The target was small ribosomal subunit protein bS20 from Myxococcia, possibly a single domain of it. Its site was a helical surface where lysines and arginines lay among nonpolar side chains.

Target sequence: MATHKQALKRHRQSVGRAERNNYYKATMRTYIKAARLDLANGDKDAAGESVARVSRYLDRVASRGVIPKLRASRVKSRLNKALAAL

Starting binder, a nanobody (VHH): QVQLQESGGGLVQPGGSLRLSCAASGFRISLGTVGWFRQAPGKEREFVAASDNLGGSTNYADSVKGRFTISTDNAKNTVYLQMNSLNSGDTAVYYCAAGDFNFLDSVSESDFDYWGQGTQVTVSS

This is the structural model for those sequences.
């Protein structure tokens, strides 16, 4: 049974983890938004760079357990397919 | 410019079915997150359903699970909401929404950048 002190520590840790996960999710949303814009504009060089940035970031956040690896793979695959169609 | 145009609302009997459509222009729904929200008179707008078409996930409000299905037609750039087993609690204005990316583990209005004008659904005996 967790003591009061242990319960407070777990609460502080869960708040800190939630804040870090939200940071990763917000950054990912920003990177994906930029990639989708570059793809819509048809700018192959810009889209290549922004999709690569998303891919690297997805690998990082998946390795940290923020998102499932299968989901990261789907996002990368679909963005790369859109890039190849330019 | 991104535009979302809802259609398919109307009057339906309890237990009936209705399919809402939302045509998007200026936004590629196959690479985005799309969703449906609803607002009954005198209430705050609430989440109904969302699809993360980039990540391949869907999420539903508990009140509509098993009755509503969100889907997309990428060729028409259109998102649908199939509503079955309708009851009076489903009466509301339904809004189509779109955004870039969402994990769908927690869905709020702030996750969506673009909104349609809404379509009225009325369930009456």
């Amino acid at each position: 049974m967790a003591t009061h002190k242990q319960a407070l520590k777990r609460h502080r840790q869960s708040v800190g983890r939630a804040e870090r996960n939200n940071y990763y999710k917000a950054t990912m949303r920003t990177y994906i938004k930029a990639a989708r814009l570059d793809l819509a504009n048809g700018d192959k060089d810009a889209a290549g760079e922004s999709v690569a940035r998303v891919s690297r970031y997805l690998d990082r956040v998946a390795s940290r357990g923020v998102i499932p690896k299968l989901r990261a793979s789907r996002v990368k695959s679909r963005l790369n397919k859109a890039l190849a169609a330019l | 410019q991104v535009q979302l145009q809802e259609s398919g609302g109307g009057l339906v009997q309890p237990g009936g079915s209705l399919r809402l459509s939302c045509a998007a222009s200026g936004f590629r729904i196959s690479l985005g997150t799309v969703g449906w929200f609803r607002q009954a008179p005198g209430k705050e707008r609430e989440f109904v359903a969302a699809s993360d078409n980039l990540g391949g996930s869907t999420n539903y409000a508990d009140s509509v699970k098993g009755r509503f299905t969100i889907s997309t037609d990428n060729a028409k750039n259109t998102v649908y909401l199939q509503m079955n087993s309708l009851n009076s609690g489903d009466t509301a204005v339904y809004y189509c929404a779109a955004g870039d990316f969402n994990f769908l583990d927690s869905v709020s209005e702030s996750d969506f950048d673009y909104w349609g004008q809404g379509t009225q659904v009325t369930v009456s005996s």

Residues were numbered sequentially along each chain, not by an antibody scheme. All structures and outcomes came from computational predictions, and none was measured.

At the start, the binder's CDR1 loop met target R36 and R78, while CDR2 met target R71, V75, R78 and L79. CDR3 laid F101 and F103 against a patch that included target M28 and I32. Binder D52, D100, D105 and D111 formed salt bridges with target R71, R36, K25 and R29, respectively.

The first candidate carried S57Q in CDR2, where serine only grazed target R71. The prediction for S57Q: a better binder. Glutamine hydrogen-bonded to R71 and rested against it, probably because its longer side chain spanned a gap that serine could not. The mutation was carried forward.

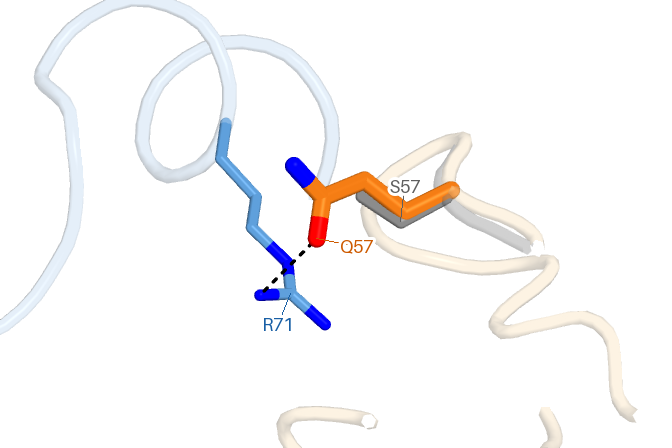
S57Q beside target R71, with the old side chain in gray, the new one in orange and the target in blue. The close-ups each come from a single predicted structure, whose polar contacts are dashed; the text follows the consensus of the predictions, so the two can differ.

F103Y added a hydroxyl to a CDR3 ring that lay against target K25, M28 and I67, at a position with a backbone hydrogen bond to target R71. The computed binding verdict: greatly worsened. Tyrosine only brushed R71, binder Q57 stopped packing there, and binder R28 lost its backbone hydrogen bond to target R36. The largely nonpolar patch may have had neither room nor a partner for the hydroxyl. F103 stayed.

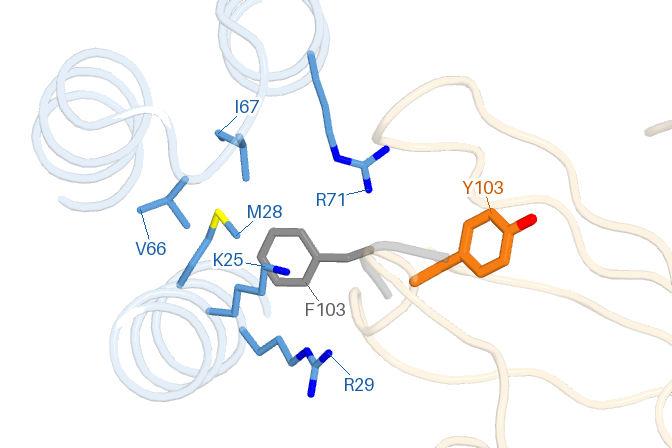
F103Y among target K25, M28, I67 and R71.

L54V shortened a CDR2 leucine that nestled against target V75 and L79 and shared a backbone-to-backbone hydrogen bond with V75. Modelled against the target, the variant showed a large loss in affinity. It could not be placed reliably. Valine, shorter and branched next to the backbone, perhaps fitted this spot poorly, and leucine was kept.

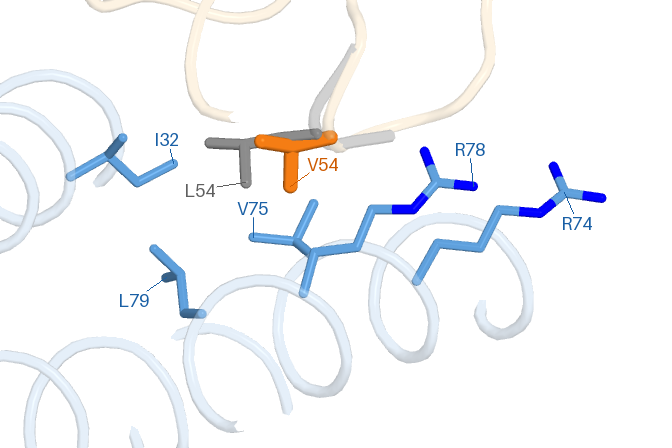
L54V laid onto the earlier design's pose, near target V75, R78 and L79.

L31Y changed a CDR1 leucine that touched target R78 and A82 and made a backbone hydrogen bond to target R36. With this mutation, the binder was expected to bind far less strongly. No dependable binding geometry emerged. The rigid, larger ring may have been too bulky for the space, and the mutation was dropped.

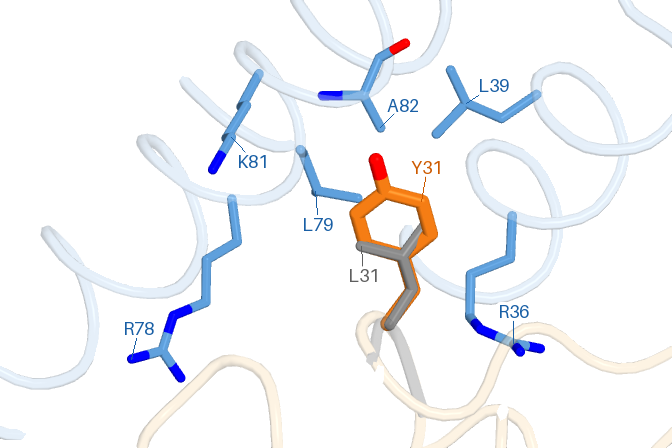
L31Y overlaid on the earlier design's pose, with target R36, L39, R78 and A82.

G32S gave a side chain to a CDR1 glycine in faint contact with target R36. It was a large predicted loss for binding. Serine hydrogen-bonded to R36, but binder F27 lost its packing and binder R28 its backbone hydrogen bond with that same arginine. The new bond apparently came at the expense of a better arrangement of the loop, so glycine remained.

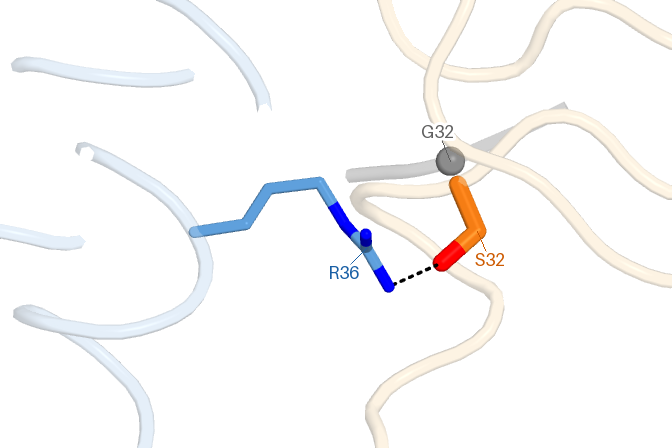
G32S next to target R36.

F101Q replaced the CDR3 ring that sat against target M28, R29 and I32. This candidate was predicted to be a much weaker hit than the best design so far. Glutamine only skimmed R29, and contacts shifted around binder R28, L31 and F103, with backbone hydrogen bonds to target R36 and R71 lost. A polar amide probably could not cover the nonpolar surface as the ring had. F101 was retained.

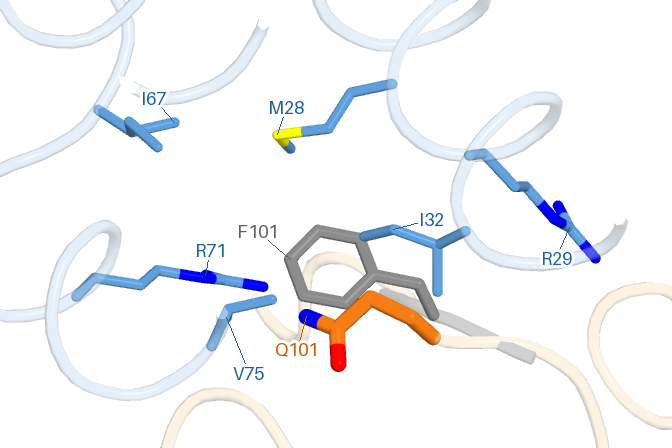
F101Q with target M28, R29, I32 and V75.

G56F put an aromatic ring on a CDR2 glycine that lightly touched target R74 and R78. The computed result for G56F: a far worse binder. Its position on the target was uncertain, so no new contacts could be trusted. The loop may have needed glycine's small size or backbone freedom, and the candidate was set aside.

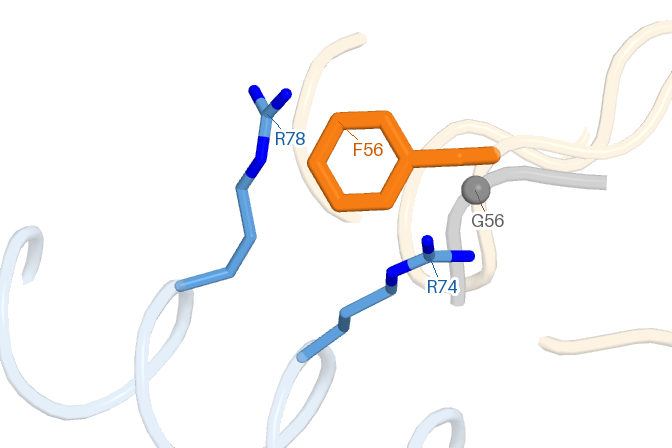
G56F near target R74 and R78.

G32E placed an acid at the CDR1 glycine that grazed target R36. The predicted verdict on binding: sharply worsened. Although glutamate can pair with arginine, no convincing complex formed. Together with G32S, this suggested that having no side chain here mattered more than offering R36 a partner. Glycine again stayed.

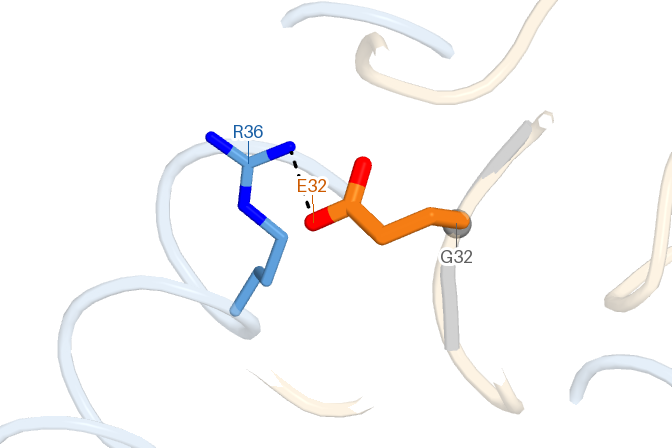
G32E alongside target R36.

D100M removed the charge from a CDR3 aspartate that leaned on target K33 and formed a salt bridge with target R36. Against the target, the variant had a large computed loss in affinity. Methionine lay against target R36 and L37, while binder R28 lost its backbone hydrogen bond to R36 and binder L31 its packing on target R78. Nonpolar contact seemed a poor substitute for the charge pair, which may also have positioned R36 for CDR1. The mutation was discarded.

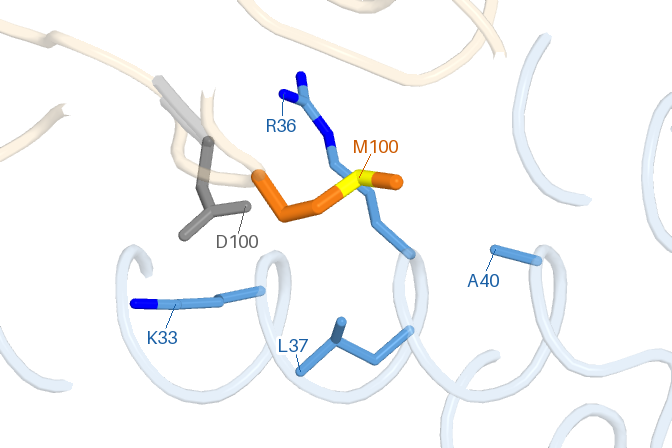
D100M among target K33, R36, L37 and A40.

G55R altered a CDR2 glycine in glancing contact with target R71, R74, V75 and R78. So mutated, the binder was predicted to hold the target much less strongly. It found no reliable placement. A long, positive side chain among target arginines plausibly brought both crowding and repulsion, and G55 was kept.

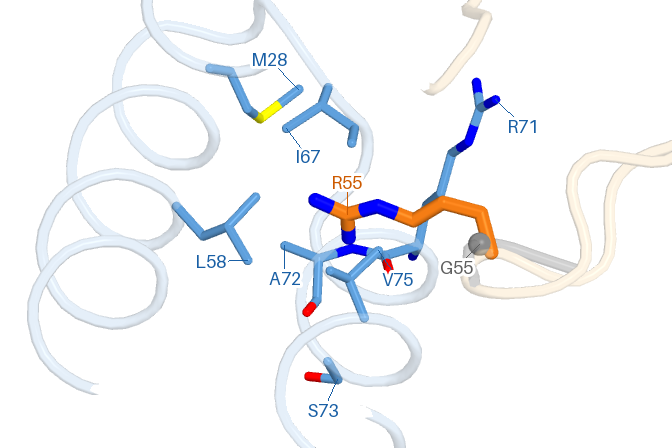
G55R laid onto the earlier design's pose, near target M28, I67, R71 and V75.

N102P changed a CDR3 asparagine whose link to the target was a backbone hydrogen bond with R71. The mutation was a large modelled loss for binding. The bound arrangement was left unresolved. Proline restricts the backbone and lacks an amide hydrogen, so it may have distorted the loop between binder F101 and F103. It was not adopted.

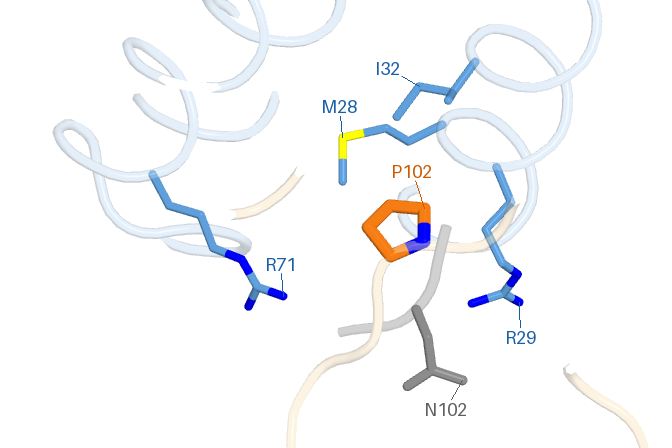
N102P superimposed on the earlier design's pose, with target M28, R29, I32 and R71.

N102S put serine in place of the same asparagine, with its backbone hydrogen bond to target R71. This candidate was a stronger predicted hit than the best design so far. Serine preserved that bond, and binder F103 stopped touching target I67, so the contacts did not explain the gain. A small residue without proline's constraint may have let the loop settle more comfortably. S57Q+N102S became the best design so far.

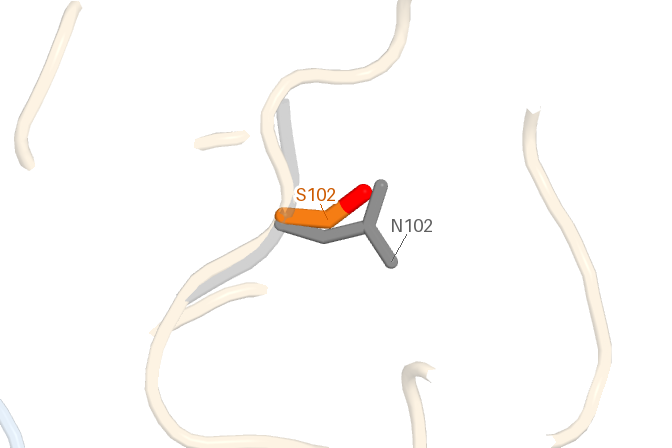
N102S, with no target residue near enough to be drawn.

F101S cut back the CDR3 ring that covered target M28, R29 and I32. The prediction for F101S: a much worse binder. Serine made no lasting target contact. Binder F103 picked up target I32 and CDR2 gained other contacts, but binder L54 lost its backbone hydrogen bonds to target V75 and R78, as did binder R28 to target R36. As with glutamine, removing the ring seemed to unsettle the wider interface, and F101 stayed.

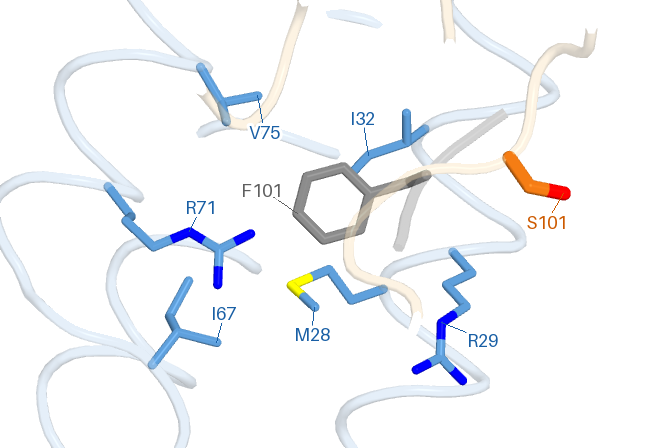
F101S among target M28, R29, I32 and V75.

L104Y enlarged a CDR3 leucine that scarcely reached target R71. The modelled binding verdict: greatly worsened. Tyrosine settled against target I67, P68 and R71, but binder F101 came away from target M28 and I32, and binder F103 from target K25. The new ring probably drew the loop away from more valuable contacts. Leucine was retained.

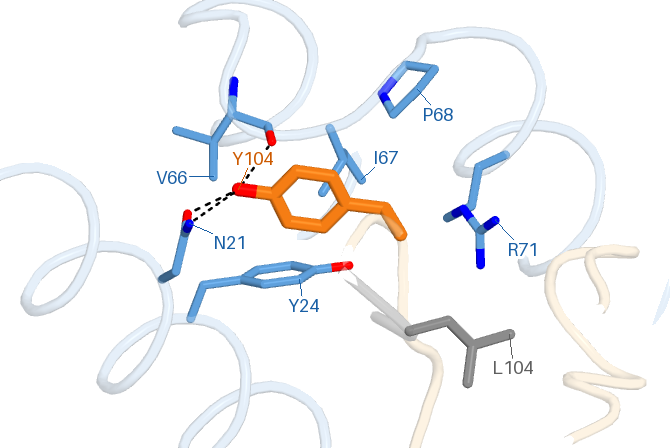
L104Y with the old binder laid onto the new pose, near target I67, P68 and R71.

D100V replaced the CDR3 aspartate that now rested against target K33 and R36 and still formed the salt bridge with R36. Assessed against the target, the variant showed a predicted loss in affinity. Valine touched target I32 and K33, while binder L54 lost its backbone hydrogen bond to target R78 and binder F103 its contact with target R29. As with methionine, new packing apparently failed to repay the missing salt bridge, so aspartate remained.

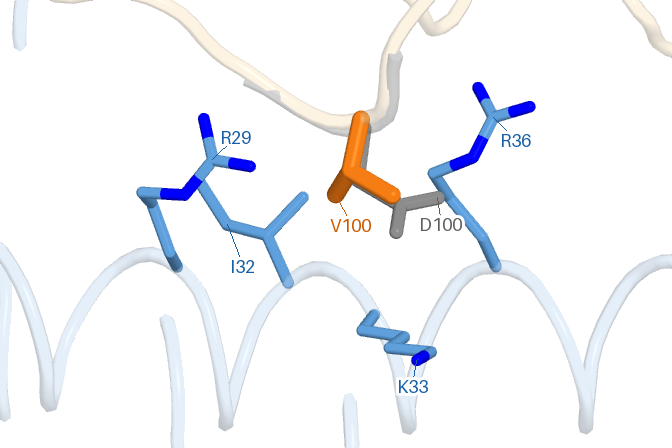
D100V beside target R29, I32, K33 and R36.

L54I moved the branch point of the CDR2 leucine that lay against target V75 and L79, with backbone hydrogen bonds to target V75 and R78. With this change, the binder was expected to bind far less strongly. Isoleucine still touched V75 and L79, and binder F101 gained contact with target R71, but those hydrogen bonds were gone. Taken with L54V, this suggested that branching next to the backbone disturbed the loop's close approach. The mutation was dropped.

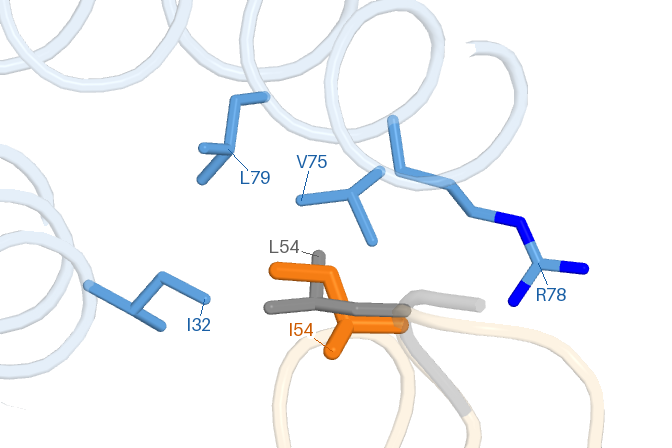
L54I with target I32, V75, R78 and L79.

D111S neutralized a CDR3 aspartate that had paired with target R29 at the start but had no persistent target contact in the best design so far. It was a predicted loss for binding. Serine likewise made no stable contact, while binder L54 lost its backbone hydrogen bond to target R78 and binder F103 its packing against R29. Contacts at the mutated position did not explain this, though longer-range attraction to the basic target may have mattered. D111 was kept.

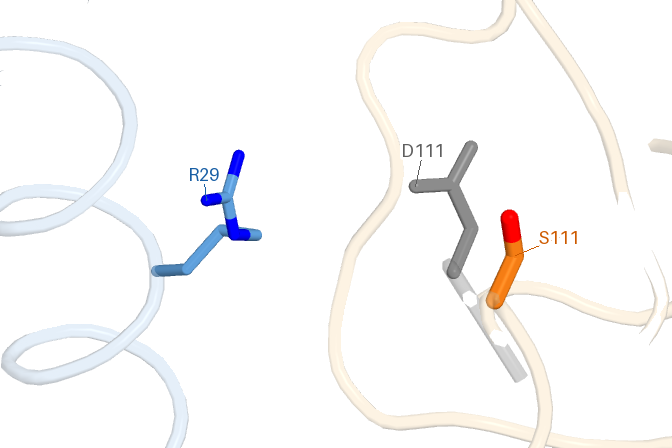
D111S near target R29.

The best design overall was S57Q+N102S, predicted to bind far better than the starting nanobody and with a confidently modelled interface.

Final sequence: QVQLQESGGGLVQPGGSLRLSCAASGFRISLGTVGWFRQAPGKEREFVAASDNLGGQTNYADSVKGRFTISTDNAKNTVYLQMNSLNSGDTAVYYCAAGDFSFLDSVSESDFDYWGQGTQVTVSS

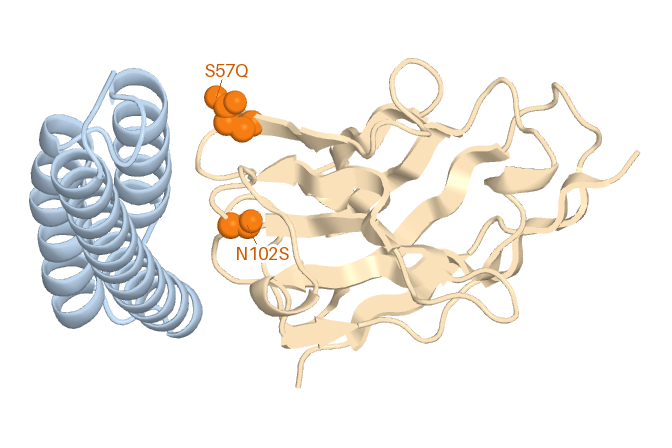
The whole final complex, with the target in pale blue, the binder in pale orange and the side chains changed by S57Q+N102S as orange spheres.

For this target, the predictions favored a nonpolar core surrounded by acidic and hydrogen-bonding groups. The core called for phenylalanine at binder positions 101 and 103, together covering target K25, M28, R29 and I32, and leucine at 54 against target V75 and L79. Around it, binder D100 paired with target R36, which binder F27, R28 and L31 also held, and an acid was preferred at binder 111 even without a steady contact. Binder D52 and D105 made salt bridges to target R71 and K25, although neither was varied. Near target R71, the predictions preferred the longer polar reach of glutamine at binder 57 and a small serine at 102.

They disfavored polar replacements for the binder's core phenylalanines, even tyrosine at 103, along with valine or isoleucine at 54, nonpolar residues at 100, proline at 102 and tyrosine at 31 or 104. Binder glycines 32, 55 and 56 fared better than every replacement tried. A new contact was generally a poor trade when it cost the existing hold on target R36 or drew binder F101 off its nonpolar patch.